Interviewer: An arginine stands out at this site, in a loop right beside the target's only cysteine. The target is a rhodanese-domain protein from Sphingobacteriales, possibly just one domain of it, and the binder is a nanobody.

The target sequence: MKTIVVDVRTTDEFNLDGHAEGSVNYPLDKIENYIDSLRQFDKVILVCRSGNRANIARSILLQAGISNIENQGAWQNVSMN

The starting nanobody: QVQLVETGGGLVQPGGSLRLSCTASGFTIRNSLMNWVRQAPGKGLEWLSSIYGYRNVKLYADSVKGRFTISRDNAKNTLYLQMNSLQPDDTAVYFCAKEVFSSYSYYHRYWGQGTQVTVSS

The two are predicted to dock like this:
Amino acid sequence: MKTIVVDVRTTDEFNLDGHAEGSVNYPLDKIENYIDSLRQFDKVILVCRSGNRANIARSILLQAGISNIENQGAWQNVSMN
Amino acid sequence: QVQLVETGGGLVQPGGSLRLSCTASGFTIRNSLMNWVRQAPGKGLEWLSSIYGYRNVKLYADSVKGRFTISRDNAKNTLYLQMNSLQPDDTAVYFCAKEVFSSYSYYHRYWGQGTQVTVSS
């Protein structure tokens, strides 16, 4: 089971405001550049500042055929289970 | 310079409809992340809807899904919110907003001045 946590915030937000441990930064305006890379994962977890950009990214990735996507909202909440 | 100007607010009876407009200048709305947000009296900001990119991705809050429709006219550089089946708890100041989130800039948001919508029973 191969899972990736993708933070779709800007690079400045990711680097300056902090980010979840182990997450990667694929900003929303560049998310389509990573579609082929994301296909190799069994699950994609999306986070951002509040969830809004993550929902948009989810729609883009679903349209590209990536099916197992979970929006976990704000990046601070990514370990919620 | 980025400017957003909302128009189309007013007084409407319950069950009525309004269309809000947001005219943008200083940037092209077509490839931007645009939002509608409202603030009811004594309440915080509530996100309602977003439209993004040339793929025309549209999102809605559950509270307005099926009643509100976001759209845009790229030739007029204008964002719209069609609001149907309005109820008293839709009374609020409605704002359009542009989010700035490029890879090399710090996140921030530009706001319009807002337009008042009042739904009176």

How do they meet?

Designer: The structures are computed, so every binding effect is a prediction rather than a measurement. Numbering runs sequentially along each chain, without an antibody scheme.

That arginine is the target's Arg49. In the binder's CDR3 loop, Tyr107 lies against it and against target Glu13 and Arg53, while Phe101 touches target Leu28, Asp29 and Arg53. Binder Leu33 in CDR1 and Tyr52, Val57 and Leu59 in CDR2 gather around Ile56 on a target helix. Binder Arg55 forms a salt bridge with target Glu32.

Interviewer: What happens to affinity when S103T/Y106P is introduced?

Designer: Predicted affinity rises, and this mutant becomes the incumbent, the design to beat. Binder Ser103 only brushes the target, whereas Thr103 hydrogen-bonds to target Asp17. Pro106 gives up the tyrosine's packing against target Asp12 and Leu16. The pose shifts, and target Arg49 gains a salt bridge with binder Glu99 and a hydrogen bond to the backbone of binder Val100. Proline may help shape the loop, but neither replacement can take sole credit.

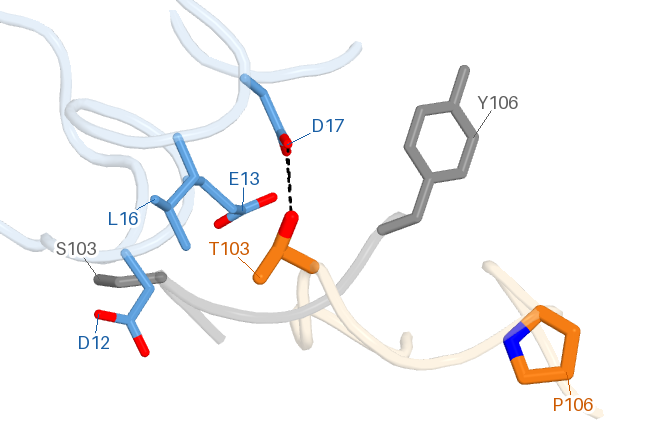
S103T/Y106P near target Asp12, Glu13, Leu16 and Asp17, with the old binder laid onto the new pose, old side chains gray, new ones orange and target residues blue. In every panel, a dashed line is a polar contact in that particular model; some don't hold up in repeat predictions, and the text doesn't count them.

Interviewer: Is the L33I/F101Y/R109S mutant going to bind worse?

Designer: Yes, far worse, by prediction. In the incumbent, Leu33 rests against target Asn52 and Arg53, Phe101 also leans on that arginine, and Arg109 grazes target Asn52. The mutant has no reliable pose, so its contacts are unknown. Altered branching and an added hydroxyl might disturb the fit around target Arg53.

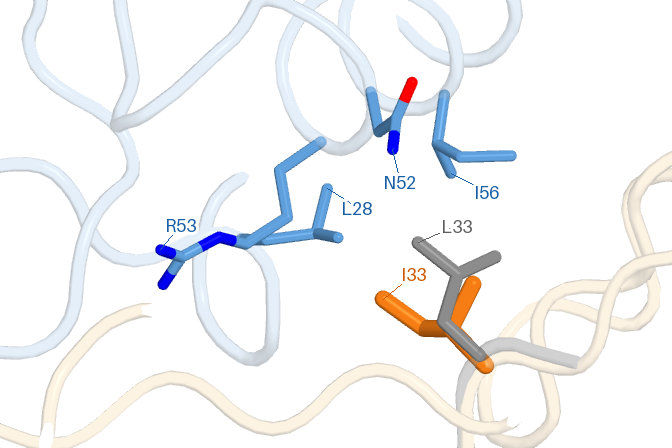
L33I laid onto the incumbent's pose, near target Asn52, Arg53 and Ile56.

Interviewer: Relative to the incumbent, would F101W/H108K be expected to raise or lower binding?

Designer: Lower it, most likely. Binder Phe101 contacts target Arg53, and binder His108 lies against target Arg49 while hydrogen-bonding to it through the backbone. Lysine would bring positive charge near that arginine, and tryptophan needs more room, but the mutant cannot be placed with confidence and the cause stays open.

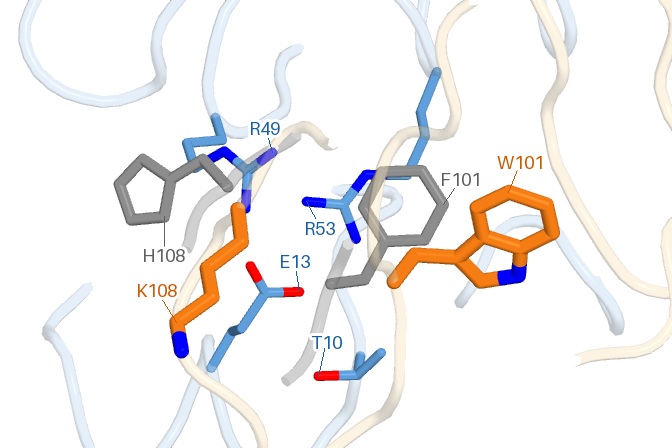
F101W/H108K laid onto the incumbent's pose, near target Arg49 and Arg53.

Interviewer: I'm deciding whether to order S50L/R55K/F101Y. Does it bind better or worse than the incumbent?

Designer: Worse; predicted binding drops sharply. Binder Ser50 has no lasting target contact in the incumbent, and leucine adds bulk there. Lysine keeps the charge of binder Arg55 but may pair less well with target Glu32, and tyrosine alters the ring beside target Arg53. Without a trustworthy pose, any of these could be responsible.

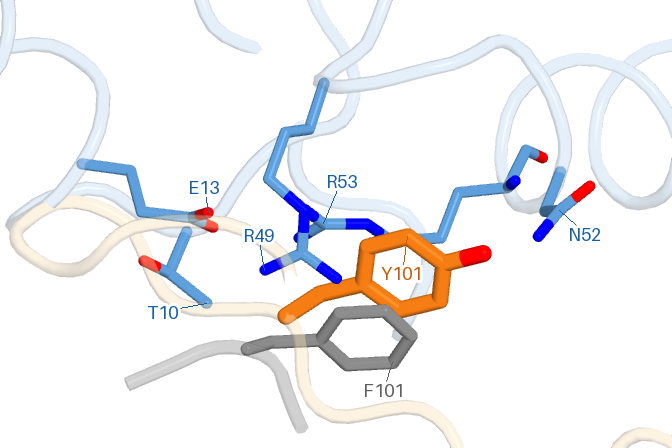
F101Y overlaid on the incumbent's pose, near target Glu13, Arg49 and Arg53.

Interviewer: Could L33D/F101V cost the binder some of its grip?

Designer: Yes, the modelled grip loosens greatly, and no clear pose emerges. Both original side chains lie against target Arg53. Aspartate might seem a natural partner for arginine, but burying a charge is costly, and valine offers much less surface than phenylalanine. Lost nonpolar packing is a plausible explanation.

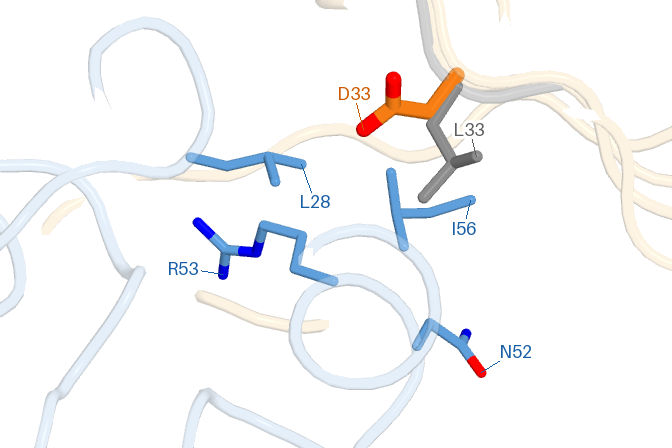
L33D overlaid on the incumbent's pose, near target Asn52, Arg53 and Ile56.

Interviewer: What happens to affinity with F101W/S102T/R109Y?

Designer: Computed affinity rises, making this the new incumbent. Binder Trp101 keeps the contact with target Arg53, offering it a broader ring. Binder Ser102 has no stable contact, whereas the backbone of Thr102 hydrogen-bonds to target Arg49. Tyr109 trades a glancing touch on target Asn52 for a hydrogen bond to target Ser50.

Binder Glu99 moves its salt bridge from target Arg49 to Arg53, and its hydrogen bond from target Asn52 to Ser50. Binder Asn35 now bonds to that asparagine, while binder Thr103 loses its bond to target Asp17. F101W also appears in a losing mutant, so its companions seem to matter.

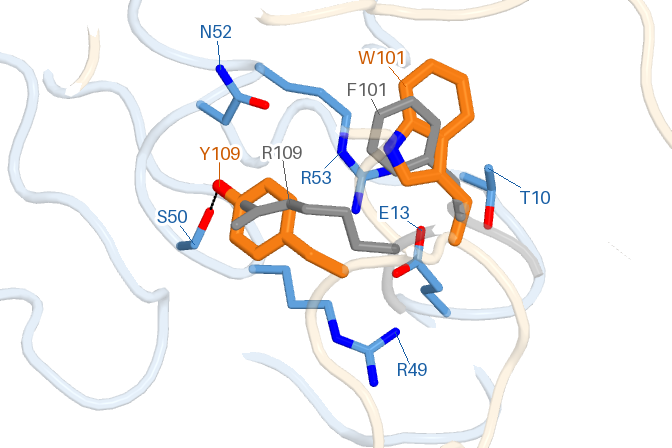
F101W/R109Y with target Arg49, Ser50, Asn52 and Arg53.

Interviewer: Is W101N/T102E going to bind the target worse?

Designer: Yes, it is predicted to be much worse, with no dependable pose. Asparagine cannot cover target Arg53 as tryptophan does. Glutamate could attract target Arg49, but binder Thr102 holds that residue through its backbone, so a charged side chain need not help.

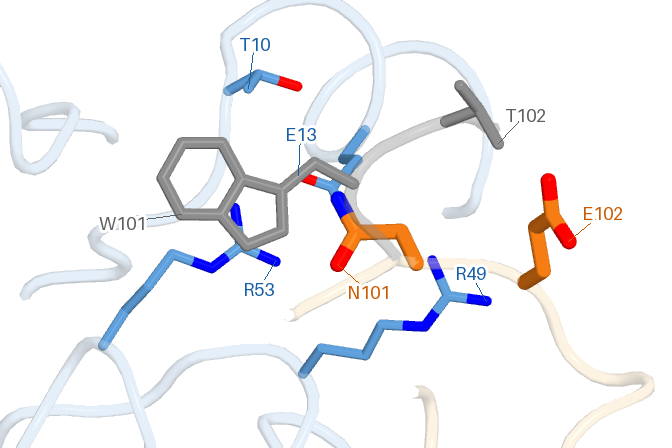
W101N/T102E laid onto the incumbent's pose, near target Arg49 and Arg53.

Interviewer: Would you expect L59T/W101Y/S105Q to raise or lower binding?

Designer: Lower it, most likely by a lot. Binder Leu59 sits against target Asn55 and Ile56, Trp101 against target Arg53, and the Ser105 backbone bonds to target Arg49. Threonine and tyrosine are smaller than the residues they replace and may leave gaps, though the mutant's placement is too uncertain to confirm that.

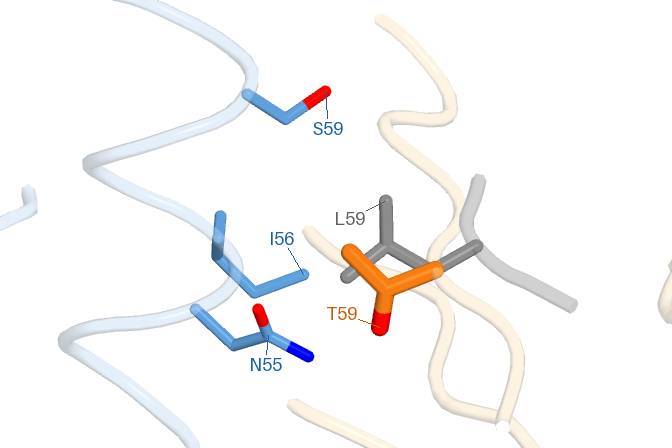
L59T with target Asn55, Ile56 and Ser59.

Interviewer: Suppose I order Y52G/L59G. Does it bind better or worse than the incumbent?

Designer: Worse; modelled binding drops steeply, and no convincing pose remains. Binder Tyr52 covers target Leu28 and Ile56 and hydrogen-bonds to the backbone of target Asp29, while binder Leu59 also meets that isoleucine. Glycines remove both side chains, probably uncovering this hydrophobic patch and making CDR2 more flexible.

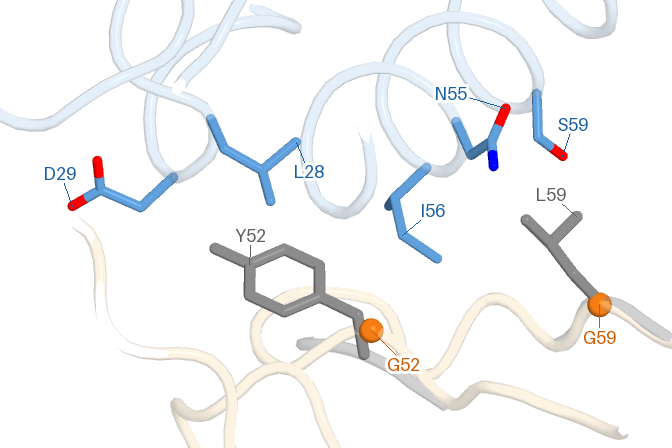
Y52G/L59G overlaid on the incumbent's pose, near target Leu28, Asp29, Asn55 and Ile56.

Interviewer: Could W101F/S105G weaken the binder's grip?

Designer: Yes, the predicted grip loosens considerably. Phenylalanine offers target Arg53 a smaller ring, and glycine may slacken the backbone where binder Ser105 bonds to target Arg49. The new contacts are unresolved. Phenylalanine serves in earlier incumbents, so it is not simply incompatible with this site.

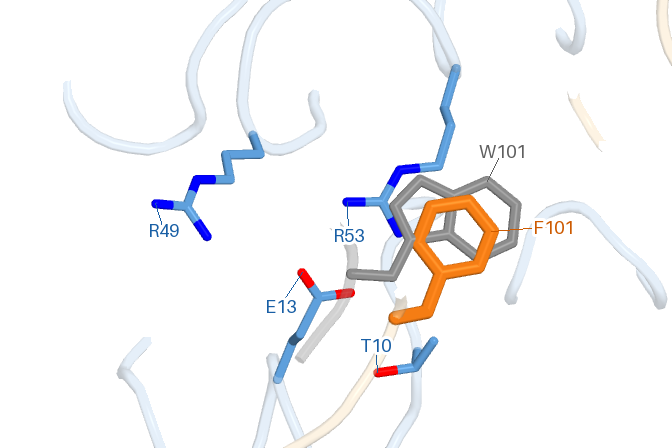
W101F with target Thr10, Glu13, Arg49 and Arg53.

Interviewer: What does introducing L59H/W101T/H108Y do to affinity?

Designer: Predicted affinity falls a long way. Histidine puts a polar ring where leucine meets target Asn55 and Ile56, and threonine removes the aromatic face beside target Arg53. Binder His108 only skims target Arg49, so I suspect the other replacements more, but there is no reliable pose to check.

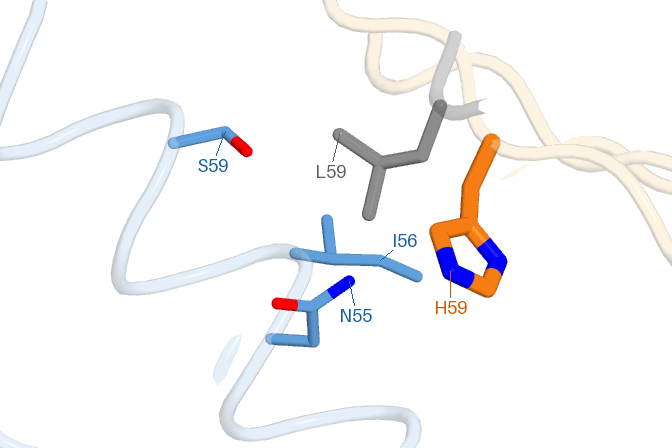
L59H with target Asn55, Ile56 and Ser59.

Interviewer: Is the L33I/W101F/T102S mutant going to bind worse?

Designer: Yes, far worse in the prediction. Binder Ile33 keeps target Arg53 and Ile56 but loses Asn52. Phe101 still meets target Arg53, while Ser102 loses the backbone bond to target Arg49. Binder Glu99 gives up target Ser50 and Arg53 for a bond to Asn52, and binder Thr103 leaves target Leu16, although binder His108 gains packing against target Arg49. Even conservative replacements, taken together, seem able to rearrange their neighbours' polar contacts.

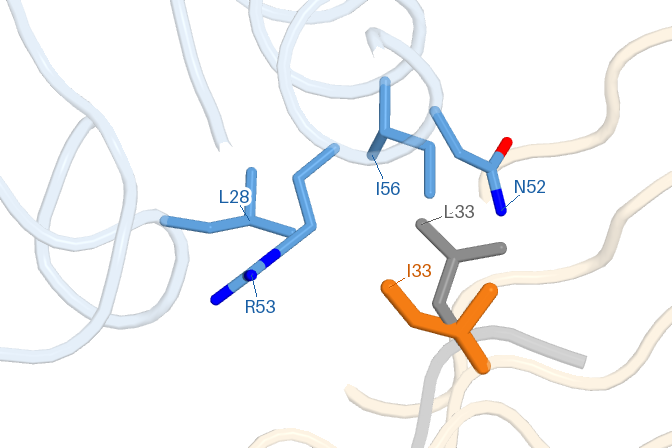
L33I with target Leu28, Asn52, Arg53 and Ile56.

Interviewer: Relative to the incumbent, would L33F/Y52F/Y109V raise or lower binding?

Designer: I expect it to lower binding greatly. Phenylalanine may crowd the space binder Leu33 fills among target Asn52, Arg53 and Ile56. The other replacements remove tyrosine hydroxyls, presumably costing hydrogen bonds to the target's Asp29 backbone and Ser50. The mutant has no credible pose to distinguish these effects.

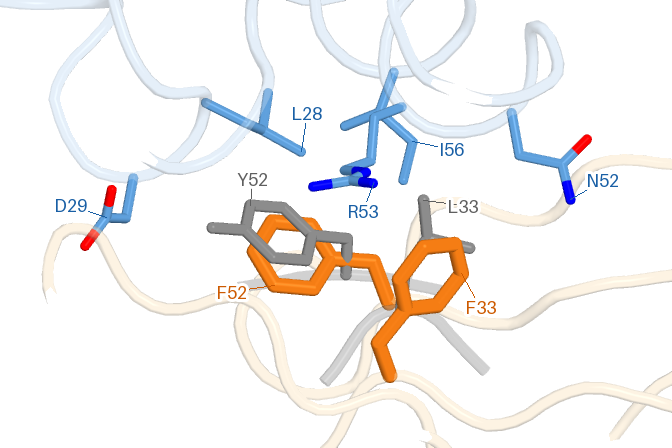
L33F/Y52F with target Leu28, Asp29, Arg53 and Ile56.

Interviewer: I'm weighing an order for E99H/T103N. Better or worse than the incumbent?

Designer: Worse; computed binding drops heavily, leaving the pose uncertain. Binder Glu99 pairs with target Arg53 and hydrogen-bonds to target Ser50, and histidine lacks the negative charge for that salt bridge. Binder Thr103 nestles among target Asp12, Glu13, Leu16 and Asp17, where asparagine, lacking the methyl group, may fit less well.

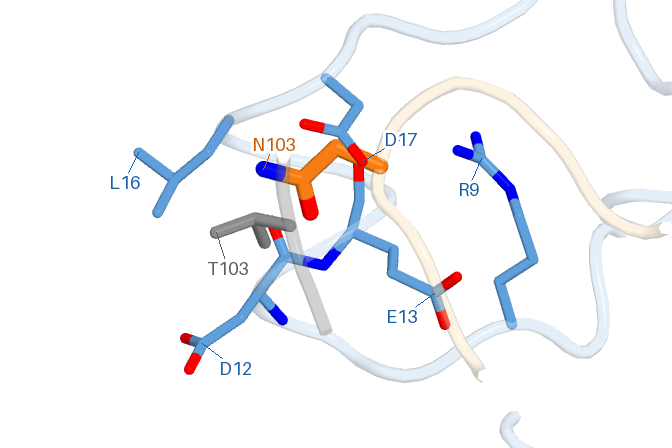
T103N laid onto the incumbent's pose, near target Asp12, Glu13, Leu16 and Asp17.

Interviewer: Could Y52I/E99H cost the binder some grip?

Designer: Yes, the expected grip is far looser, and the new contacts are unclear. Isoleucine stays hydrophobic near target Leu28 and Ile56, but its side chain cannot hydrogen-bond to the target's Asp29 backbone. Histidine again removes the charge facing target Arg53. Both E99H mutants fare badly, which points toward the glutamate without isolating it.

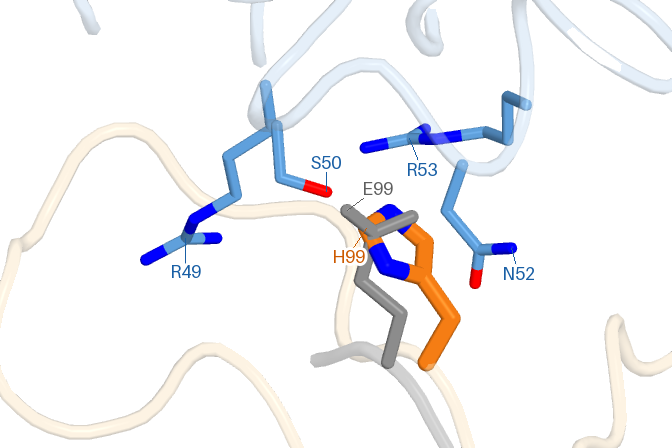
E99H overlaid on the incumbent's pose, near target Arg49, Ser50 and Arg53.

Interviewer: What happens to affinity when L33Q/V57A goes in?

Designer: Modelled affinity falls sharply. Binder Leu33 and Val57 both touch target Ile56, and the valine also reaches target Ile60. Glutamine adds polarity and alanine shortens the reach, so the hydrophobic cluster probably suffers, though no firm pose shows how.

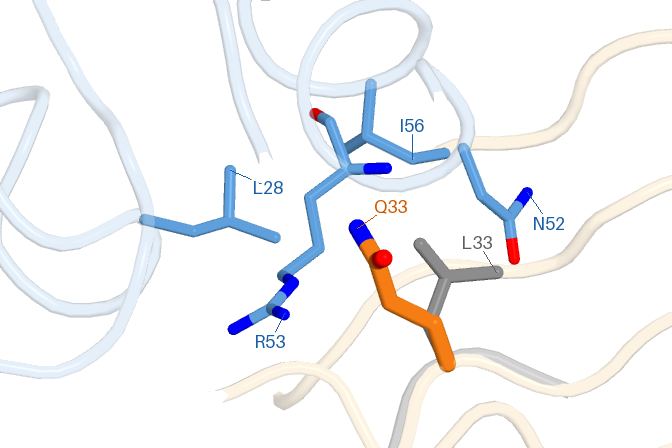
L33Q laid onto the incumbent's pose, near target Asn52, Arg53 and Ile56.

Interviewer: Is Y107D/H108K going to bind the target worse?

Designer: No, better, by prediction, and it becomes the incumbent. Binder Asp107 keeps the backbone hydrogen bond that tyrosine makes to target Arg49. Lys108, like histidine, only grazes that arginine, and also brushes target Ser50 and Ala74. Binder Val100 gains packing against target Arg49, while binder Val57 loses target Ile60. Aspartate may complement the arginine or offset the lysine's charge, which would fit H108K losing earlier without it, but these modest contact changes don't clearly explain the gain.

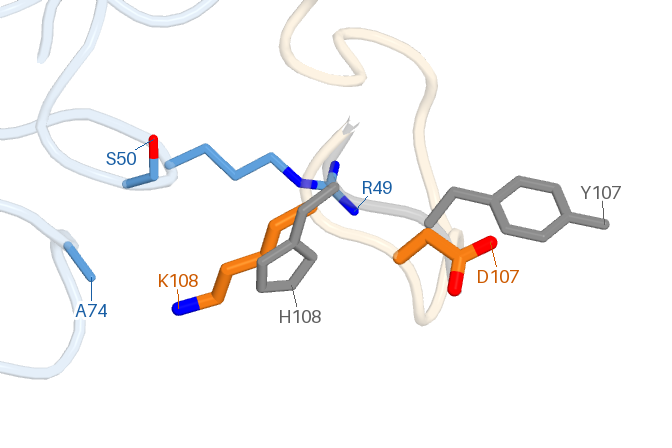
Y107D/H108K with target Arg49, Ser50 and Ala74.

Interviewer: Which design comes out best overall?

Designer: That one, carrying F101W/S102T/S103T/Y106P/Y107D/H108K/R109Y, all in CDR3. It is predicted to bind far better than the start, with moderate confidence in the modelled interface.

Its sequence: QVQLVETGGGLVQPGGSLRLSCTASGFTIRNSLMNWVRQAPGKGLEWLSSIYGYRNVKLYADSVKGRFTISRDNAKNTLYLQMNSLQPDDTAVYFCAKEVWTTYSPDKYYWGQGTQVTVSS

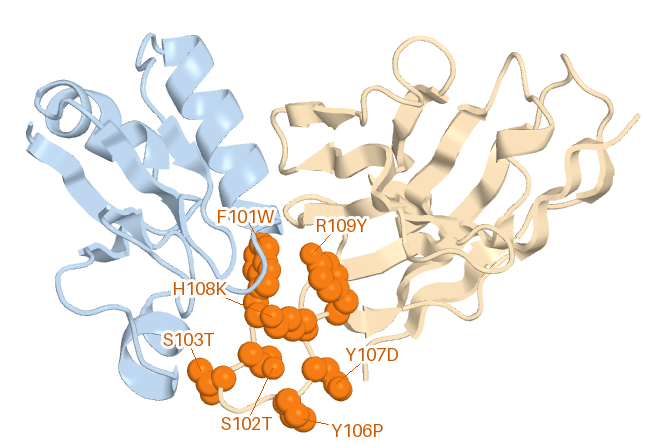
The final complex, with the target pale blue, the binder pale orange and side chains that differ from the start as orange spheres.

Interviewer: So what does this target want from a binder?

Designer: The predictions favor a CDR3 that holds target Arg49 with backbone hydrogen bonds, here from Val100, Thr102, Ser105 and Asp107. For target Arg53, they favor an acid and a broad aromatic ring, the binder's Glu99 and Trp101. Around target Ile56 they favor hydrophobic packing from binder Leu33, Tyr52, Val57 and Leu59.

Polar partners complete the interface: binder Thr103 and Tyr104 meet target Leu16 and Asp17, binder Tyr109 bonds to target Ser50, binder Asn35 to target Asn52, and binder Arg55 pairs with target Glu32.

Because the replacements come in groups, individual preferences remain inferences. Binder positions 106 to 109 accept substantial changes in some combinations. The predictions argue against shrinking the hydrophobic cluster or making it polar, reshaping Leu33, removing the charge of Glu99, or trading Trp101 for something smaller.